# Designing a nanobody against an HNH endonuclease

Target, an HNH endonuclease or one domain of it: MPPDVKFCYTCDSDEPHRPLTGKEKAWLKNRTGRRNVDEFLMCKAPSCRNVRTGFNKRPFDPVIRVPLPD

Starting nanobody (both chains are numbered sequentially): QVQLVESGGGLVQPGRSLRLSCAASGYTISDNYNAWYRQAPGKQRELVASISSDGNTEYADSVKGRFTISRDNGKNTVYLQMNSLKPEDTAVYYCNVNVGQYWGQGTQVTVSS

Predicted structure:
């Protein structure tokens, strides 16, 4: 299936996105207080890591970027 | 193993209705993100409808008011009710769970006079 190219609000361009890993989901749950974060995709553009859902390109204000793993 | 099986597609006249089903096994539909996508020949796959873990629904503008996504947790099944079908709705419809992680094989919907 084709890659998930979607508009990235912070890049202001169409960029590839991917689902979060388990560690990234755990981080996002803790950061936001949500019980479930399976609906989020992360922008793969270099140094971006902003998140959106399928329909909502700006789910957070201020924006949330998923940290790089150590 | 997660399996998703779409059904309910077919050939229908404009203005008619179809209900698509996506039966899941090896994965629990409840409290998760579920979506329907469609892909017409020569076009990119487009998101049509989604239902969030909290039950909130969203739709593409082209189907808003005509399509309804729902799920039956007891049957572990996601549905897409498609009313007032138009030739532009002709596509293979795919169910998706967990944001692109699991996909079915697709079911063909053809709307033609």
């Amino acid at each position: 299936m084709p890659p998930d190219v979607k508009f990235c609000y912070t890049c202001d361009s169409d960029e590839p996105h991917r689902p979060l890993t388990g560690k990234e989901k755990a981080w996002l749950k803790n950061r936001t207080g949500r019980r479930n974060v399976d609906e989020f995709l992360m922008c793969k553009a270099p140094s971006c890591r902003n998140v959106r859902t399928g329909f909502n390109k700006r789910p957070f204000d201020p924006v949330i970027r998923v940290p790089l793993p150590d | 193993q997660v399996q998703l099986v779409e059904s309910g597609g077919g050939l229908v006249q404009p203005g008619r209705s179809l209900r698509l089903s996506c039966a899941a096994s090896g994965y629990t539909i409840s409290d998760n993100y579920n979506a329907w996508y469609r892909q017409a020949p020569g076009k990119q796959r487009e998101l049509v409808a989604s239902i969030s873990s909290d039950g909130n629904t969203e739709y593409a503008d082209s189907v808003k008011g005509r399509f309804t996504i729902s799920r039956d947790n007891g049957k572990n099944t996601v549905y897409l009710q498609m009313n007032s079908l138009k030739p532009e709705d002709t596509a293979v419809y795919y169910c998706n769970v967990n944001v692109g992680q699991y996909w079915g094989q697709g079911t063909q919907v053809t709307v033609s006079s």

Every structure and outcome here is a computed prediction, not a measurement.

## Mutant 1

S53G + G100L comes out far ahead in the prediction and becomes the parent sequence. The starting nanobody has no reliable placement on the target, but this mutant does. L100 in CDR3 rests against target P3, D4 and L41, while G53 in CDR2 grazes target N36. Leucine plausibly suits the nonpolar proline and leucine, though neither edit is tested alone.

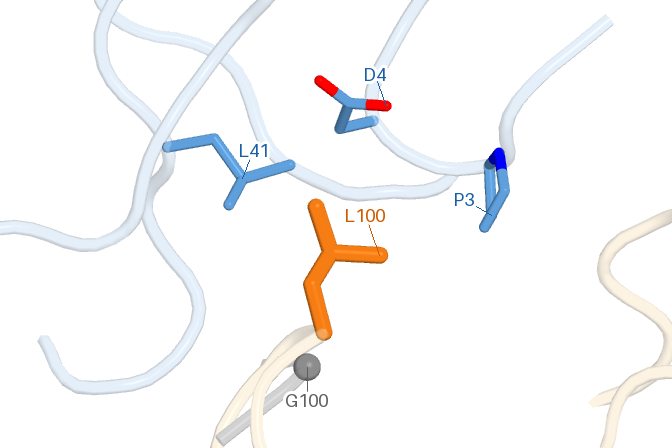
G100L is shown with the old residue in gray, the new in orange, and target P3, D4 and L41 in blue. Here and below, any dashes link polar atoms that lie close in one sampled model; the text follows the consensus of the predictions, so the two can differ.

## Mutant 2

N32H + G53S + Q101A falls behind the parent sequence. In CDR1, H32 turns a faint contact with target D38 into a hydrogen bond, and S53 meets target N36 more fully. Position 101 has no lasting partner before or after. Binder Q44 and V99 lose target M1 and P19, respectively, which may offset the gains.

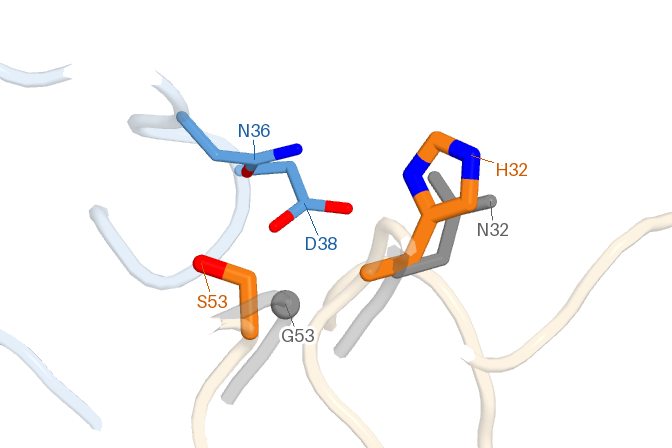
N32H + G53S is shown beside target N36 and D38.

## Mutant 3

With S52V + G53E, the design comes out behind. Both larger side chains make fuller contact, V52 with target E39 and E53 with target N36, but binder D54 loses its salt bridge to target R35. Adding negative charge near an acidic target loop may also be unfavorable.

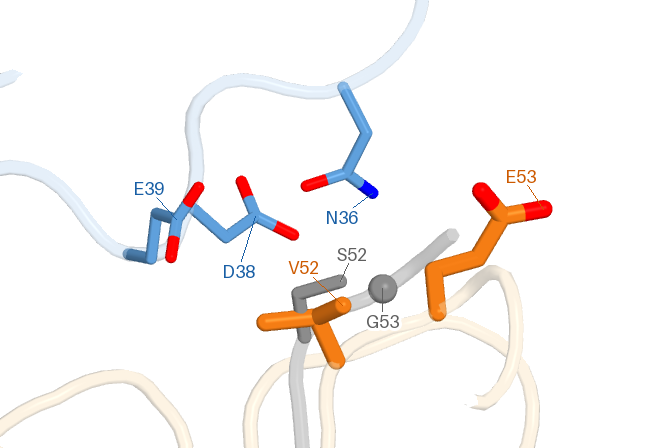
S52V + G53E appears with target N36, D38 and E39.

## Mutant 4

The prediction puts G53S + V99I + L100M behind. S53 leans on target N36, and I99 gains a backbone hydrogen bond with target D38 while leaving target P19. M100 keeps target D4 and L41 but loses P3. Flexible methionine may fit this patch less well than leucine, although the edits cannot be separated.

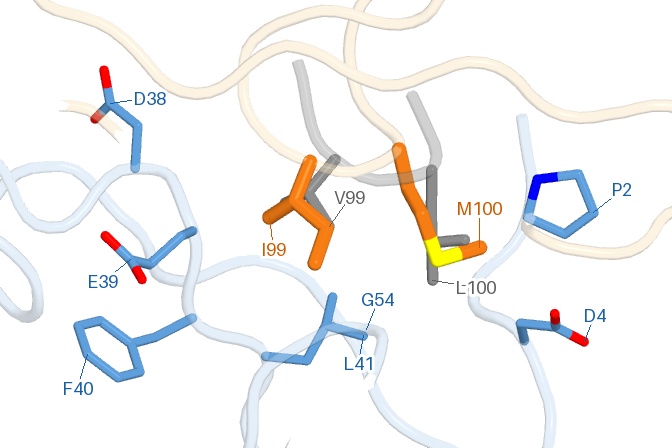
V99I + L100M is shown among target residues including D4, D38, E39 and L41.

## Mutant 5

E58R + N98Q finishes about level, so the parent sequence stays. R58 replaces a like-charge encounter with target E39 by a salt bridge, while Q98 gives up a marginal contact with target K25. Losses elsewhere may cancel the better charge pairing: binder D31, S50 and D54 lose interactions with target N36, F55 and R35, respectively.

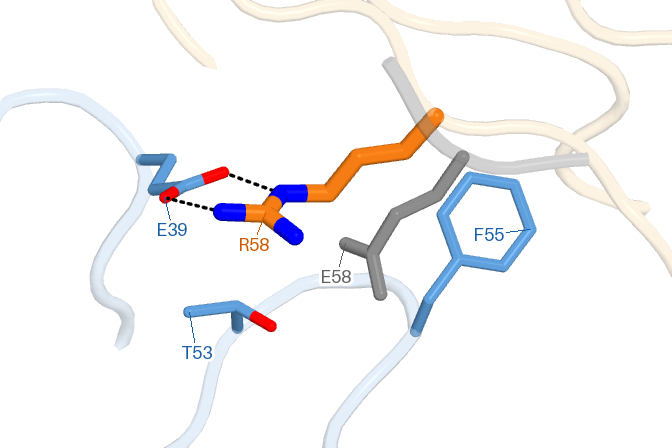
E58R appears beside target E39, T53 and F55.

## Mutant 6

G53P + L100Q drops far behind, and the nanobody can no longer be placed reliably. Proline restricts the CDR2 backbone, and glutamine puts a polar amide where leucine met target P3 and L41. Either could be responsible.

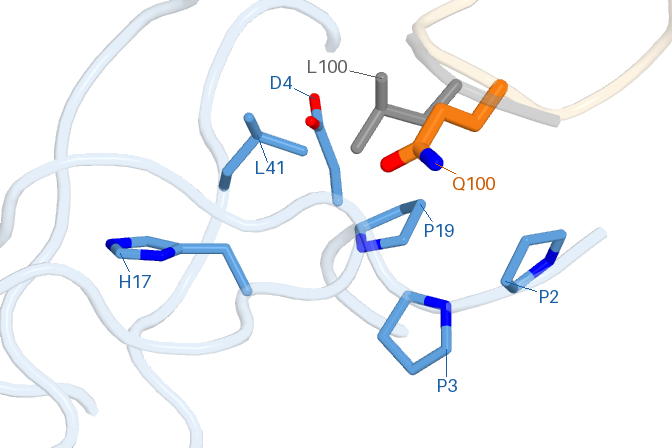
L100Q is shown with target residues including P3, D4 and L41.

## Mutant 7

S52F + E58K trails the parent sequence. F52 lies more fully against target E39, and K58 forms a salt bridge with it. As in mutant 5, however, binder D31 loses its hydrogen bond to target N36, and binder S50 leaves target F55. Again, a mutant with the charge at 58 reversed gains nothing overall.

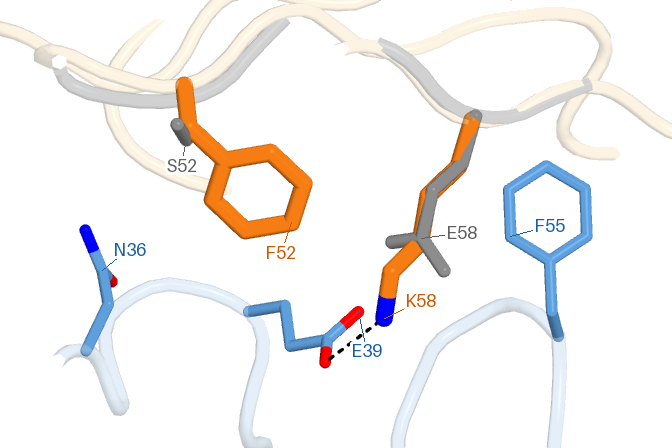
S52F + E58K appears near target N36, E39 and F55, with the old binder laid onto the new pose.

## Mutant 8

N32H + V99G roughly ties and is not kept. H32 hydrogen-bonds to target D38, and binder N98 to target K25. Glycine, lacking a side chain, surrenders most of valine's contact with target P19 and L41. The polar gains may balance the nonpolar loss.

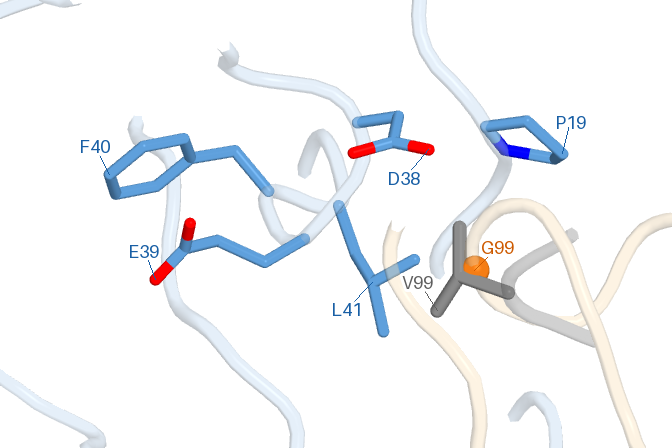
V99G is shown with target P19 and D38 through L41.

## Mutant 9

Y33S + G53R + D54Q comes out far behind, with no dependable model of the complex. The edits remove the aromatic ring that lay against target D38 and E39 and the charge that paired with target R35, while adding bulk near target N36. Their separate costs are unknown.

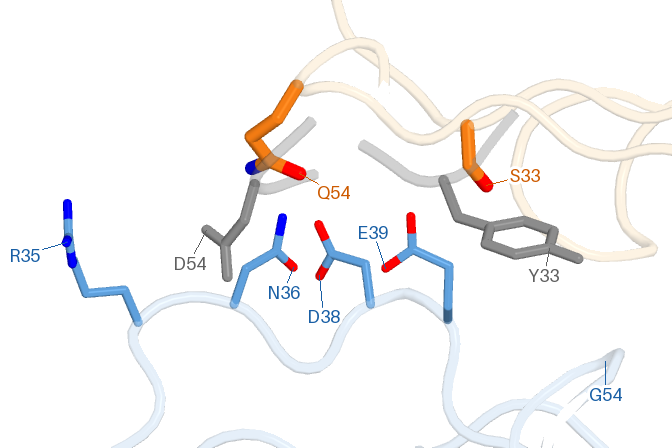
Y33S + D54Q appears with target residues including R35, D38 and E39.

## Mutant 10

G53Y + D54N + E58K also lands far behind, its placement uncertain. N54 cannot preserve the salt bridge to target R35. Mutant 9 removes the same charge, but both also enlarge position 53, so the cause remains open.

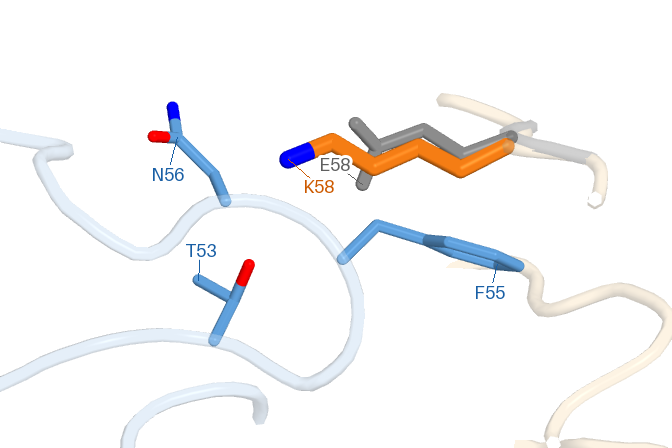
E58K is shown near target T53, F55 and N56, with the mutant laid onto the earlier design's pose.

## Mutant 11

N32F + L100N ends up behind in the prediction. F32 increases contact with target D38, but N100 only brushes target L41 and loses P3 and D4. The salt bridge from binder D54 to target R35 also disappears. Together with mutant 6, this suggests that polar amides suit position 100 poorly.

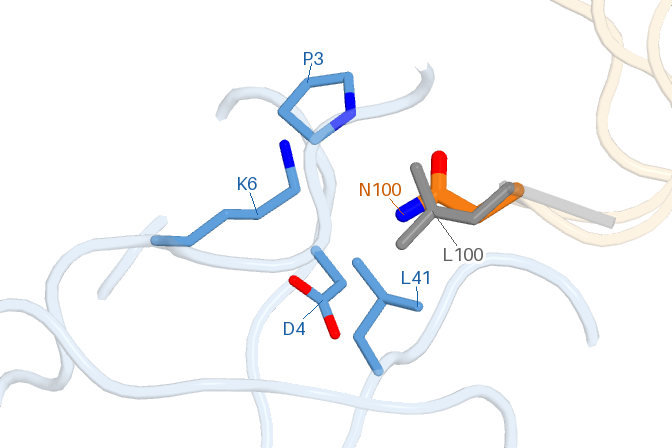
L100N appears beside target P3, D4, K6 and L41.

## Mutant 12

Y59V + N98R + V99I moves ahead and becomes the parent sequence. I99 keeps valine's contacts with target P19 and L41 and also reaches E39. Position 59 still only skims target F55, and R98 sits near the like-charged target K25. Isoleucine's extra carbon may help, but the contacts do not fully explain the gain.

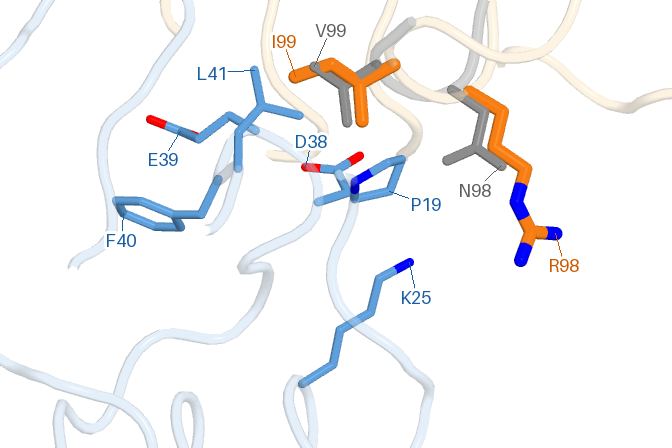
N98R + V99I is shown with target residues including P19, K25, E39 and L41.

## Mutant 13

N32H + S52L + Q101E stays about even with the new parent sequence and is set aside. H32 hydrogen-bonds to target D38, L52 settles against target E39, and E101 forms a salt bridge with target K25. Yet the pose shifts, and binder Q44, I99 and L100 lose target M1, P19 and P3, respectively, perhaps cancelling those gains.

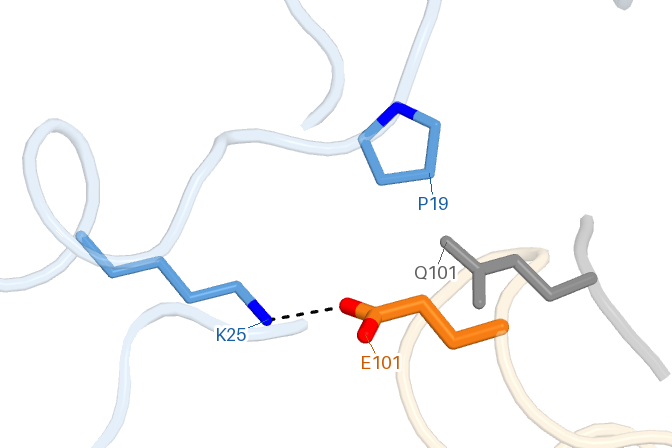
Q101E appears with target P19 and K25.

## Mutant 14

D31N + S50A + I99M comes out behind. N31 makes a backbone hydrogen bond to target N36, A50 remains marginal at target F55, and M99 keeps isoleucine's partners. The contacts offer no clear explanation, though the lost charge at 31 or lost branching at 99 could matter.

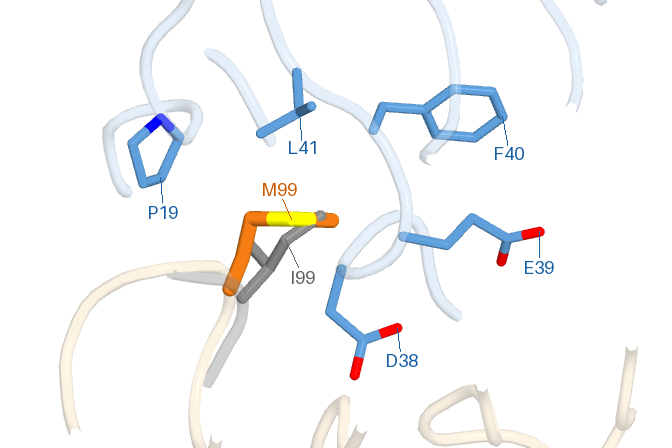
I99M is shown with target P19 and D38 through L41.

## Mutant 15

S50D + S52L + Q101E pulls ahead, and all three edits are carried forward. Light contacts become substantial: D50 with target F55, L52 with target E39, and E101 with target P19. E101 also pairs with the positive target K25, and the backbone of binder G53 hydrogen-bonds to target E39, though that of binder Y33 releases target D38. Mutant 13 shares two of these edits, so the difference lies in adding S50D, omitting N32H, or both.

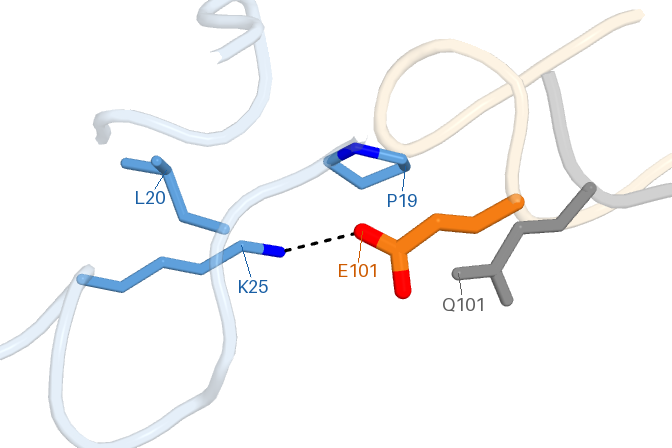
Q101E appears beside target P19, L20 and K25.

## Mutant 16

N32H + R98S comes out ahead and becomes the parent sequence. By now R98 has a salt bridge with target D38 but still lies near target K25. Neutral serine gives up that bridge and hydrogen-bonds to the lysine, plausibly relieving repulsion. H32 trades asparagine's hydrogen bond to target N36 for one to target D38, which also gains bonds from binder Y27 and the Y33 backbone. Earlier mutants containing N32H do not advance, so any benefit from it appears to depend on context.

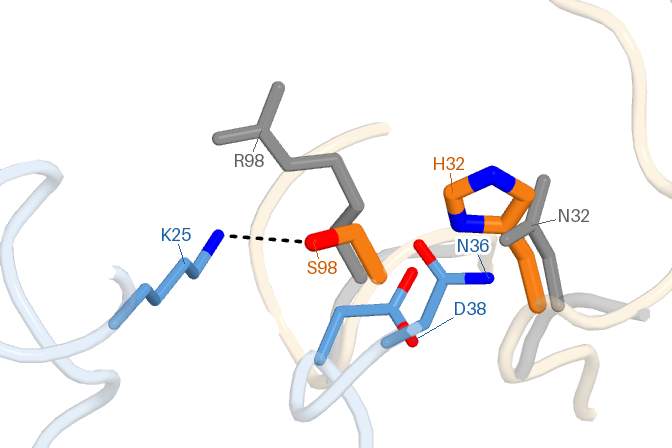
N32H + R98S is shown with target K25, N36 and D38.

## Mutant 17

H32L + Y33R falls far behind, leaving no trustworthy pose. Leucine cannot reproduce histidine's hydrogen bond to target D38, and arginine removes the ring lying against target D38 and E39. A complementary charge apparently cannot make up for both losses.

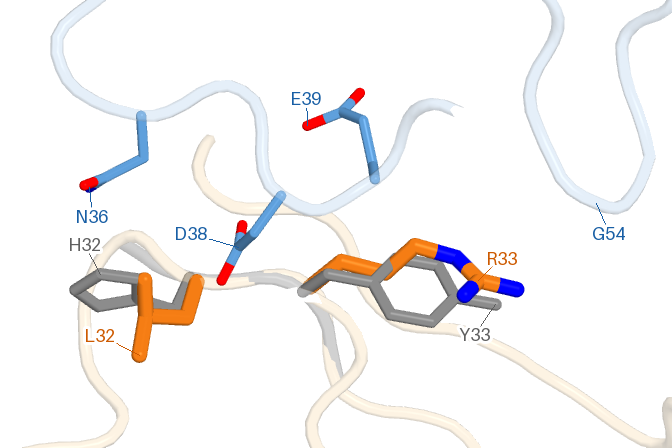
H32L + Y33R appears near target N36, D38, E39 and G54, with the mutant laid onto the earlier design's pose.

## Mutant 18

Y27W + G53Y finishes about level and is not adopted. W27 loses tyrosine's hydrogen bond to target D38. Y53 spreads across target R34, R35 and N36, hydrogen-bonds to the R35 backbone and retains the backbone bond to target E39. The effects may cancel, and position 53 can evidently accommodate a large residue in this setting.

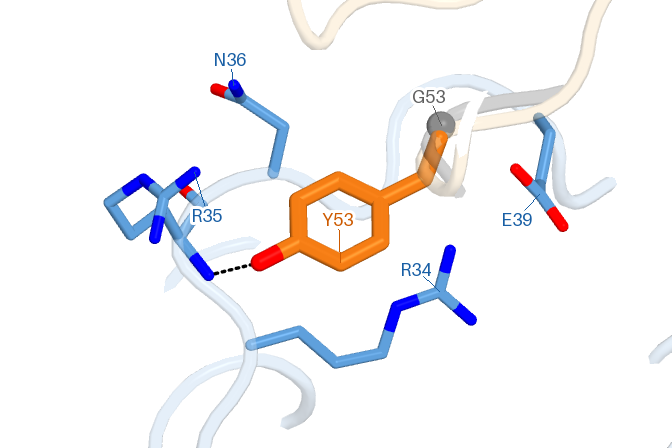
G53Y is shown with target R34, R35, N36 and E39.

## What the predictions favor

The best design is mutant 16, which accumulates the edits of mutants 1, 12, 15 and 16. It comes out far ahead of the start, with a confidently predicted interface.

Final sequence: QVQLVESGGGLVQPGRSLRLSCAASGYTISDHYNAWYRQAPGKQRELVADILGDGNTEVADSVKGRFTISRDNGKNTVYLQMNSLKPEDTAVYYCNVSILEYWGQGTQVTVSS

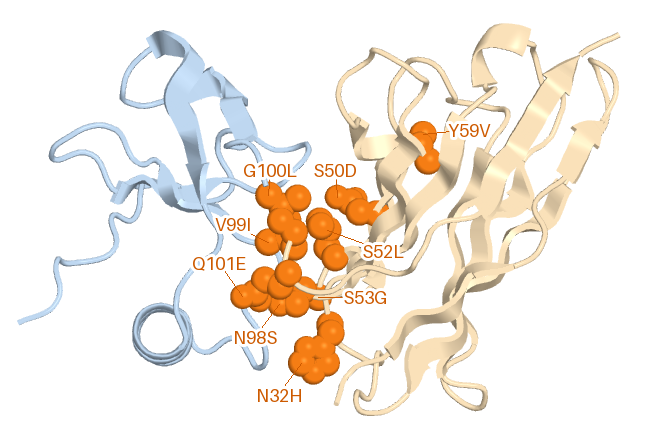
The final complex shows the target in pale blue, the binder in pale orange, and side chains that differ from the start as orange spheres.

The predictions favor a binder that surrounds the target loop from R35 to L41. Target D38 takes hydrogen bonds from binder Y27 and H32 and from the backbones of Y33 and I99. Binder Y33, L52 and I99 supply aromatic and branched surfaces against target E39, while acidic binder D31 pairs with target R35.

In CDR3, the favored pattern is branched nonpolar residues at 99 and 100 against target L41, with a small polar residue at 98 and an acid at 101 facing target K25. Binder L47, D50, E58 and A60 gather around target F55, and binder W103 covers target M1.

Although the evidence comes from combined edits, the predictions disfavor polar amides at binder position 100, methionine at 99 or 100, replacing Y33, and enlarging 53 while neutralizing D54. Added salt bridges and hydrogen bonds do not reliably improve predicted binding, so each must be weighed against the contacts lost elsewhere.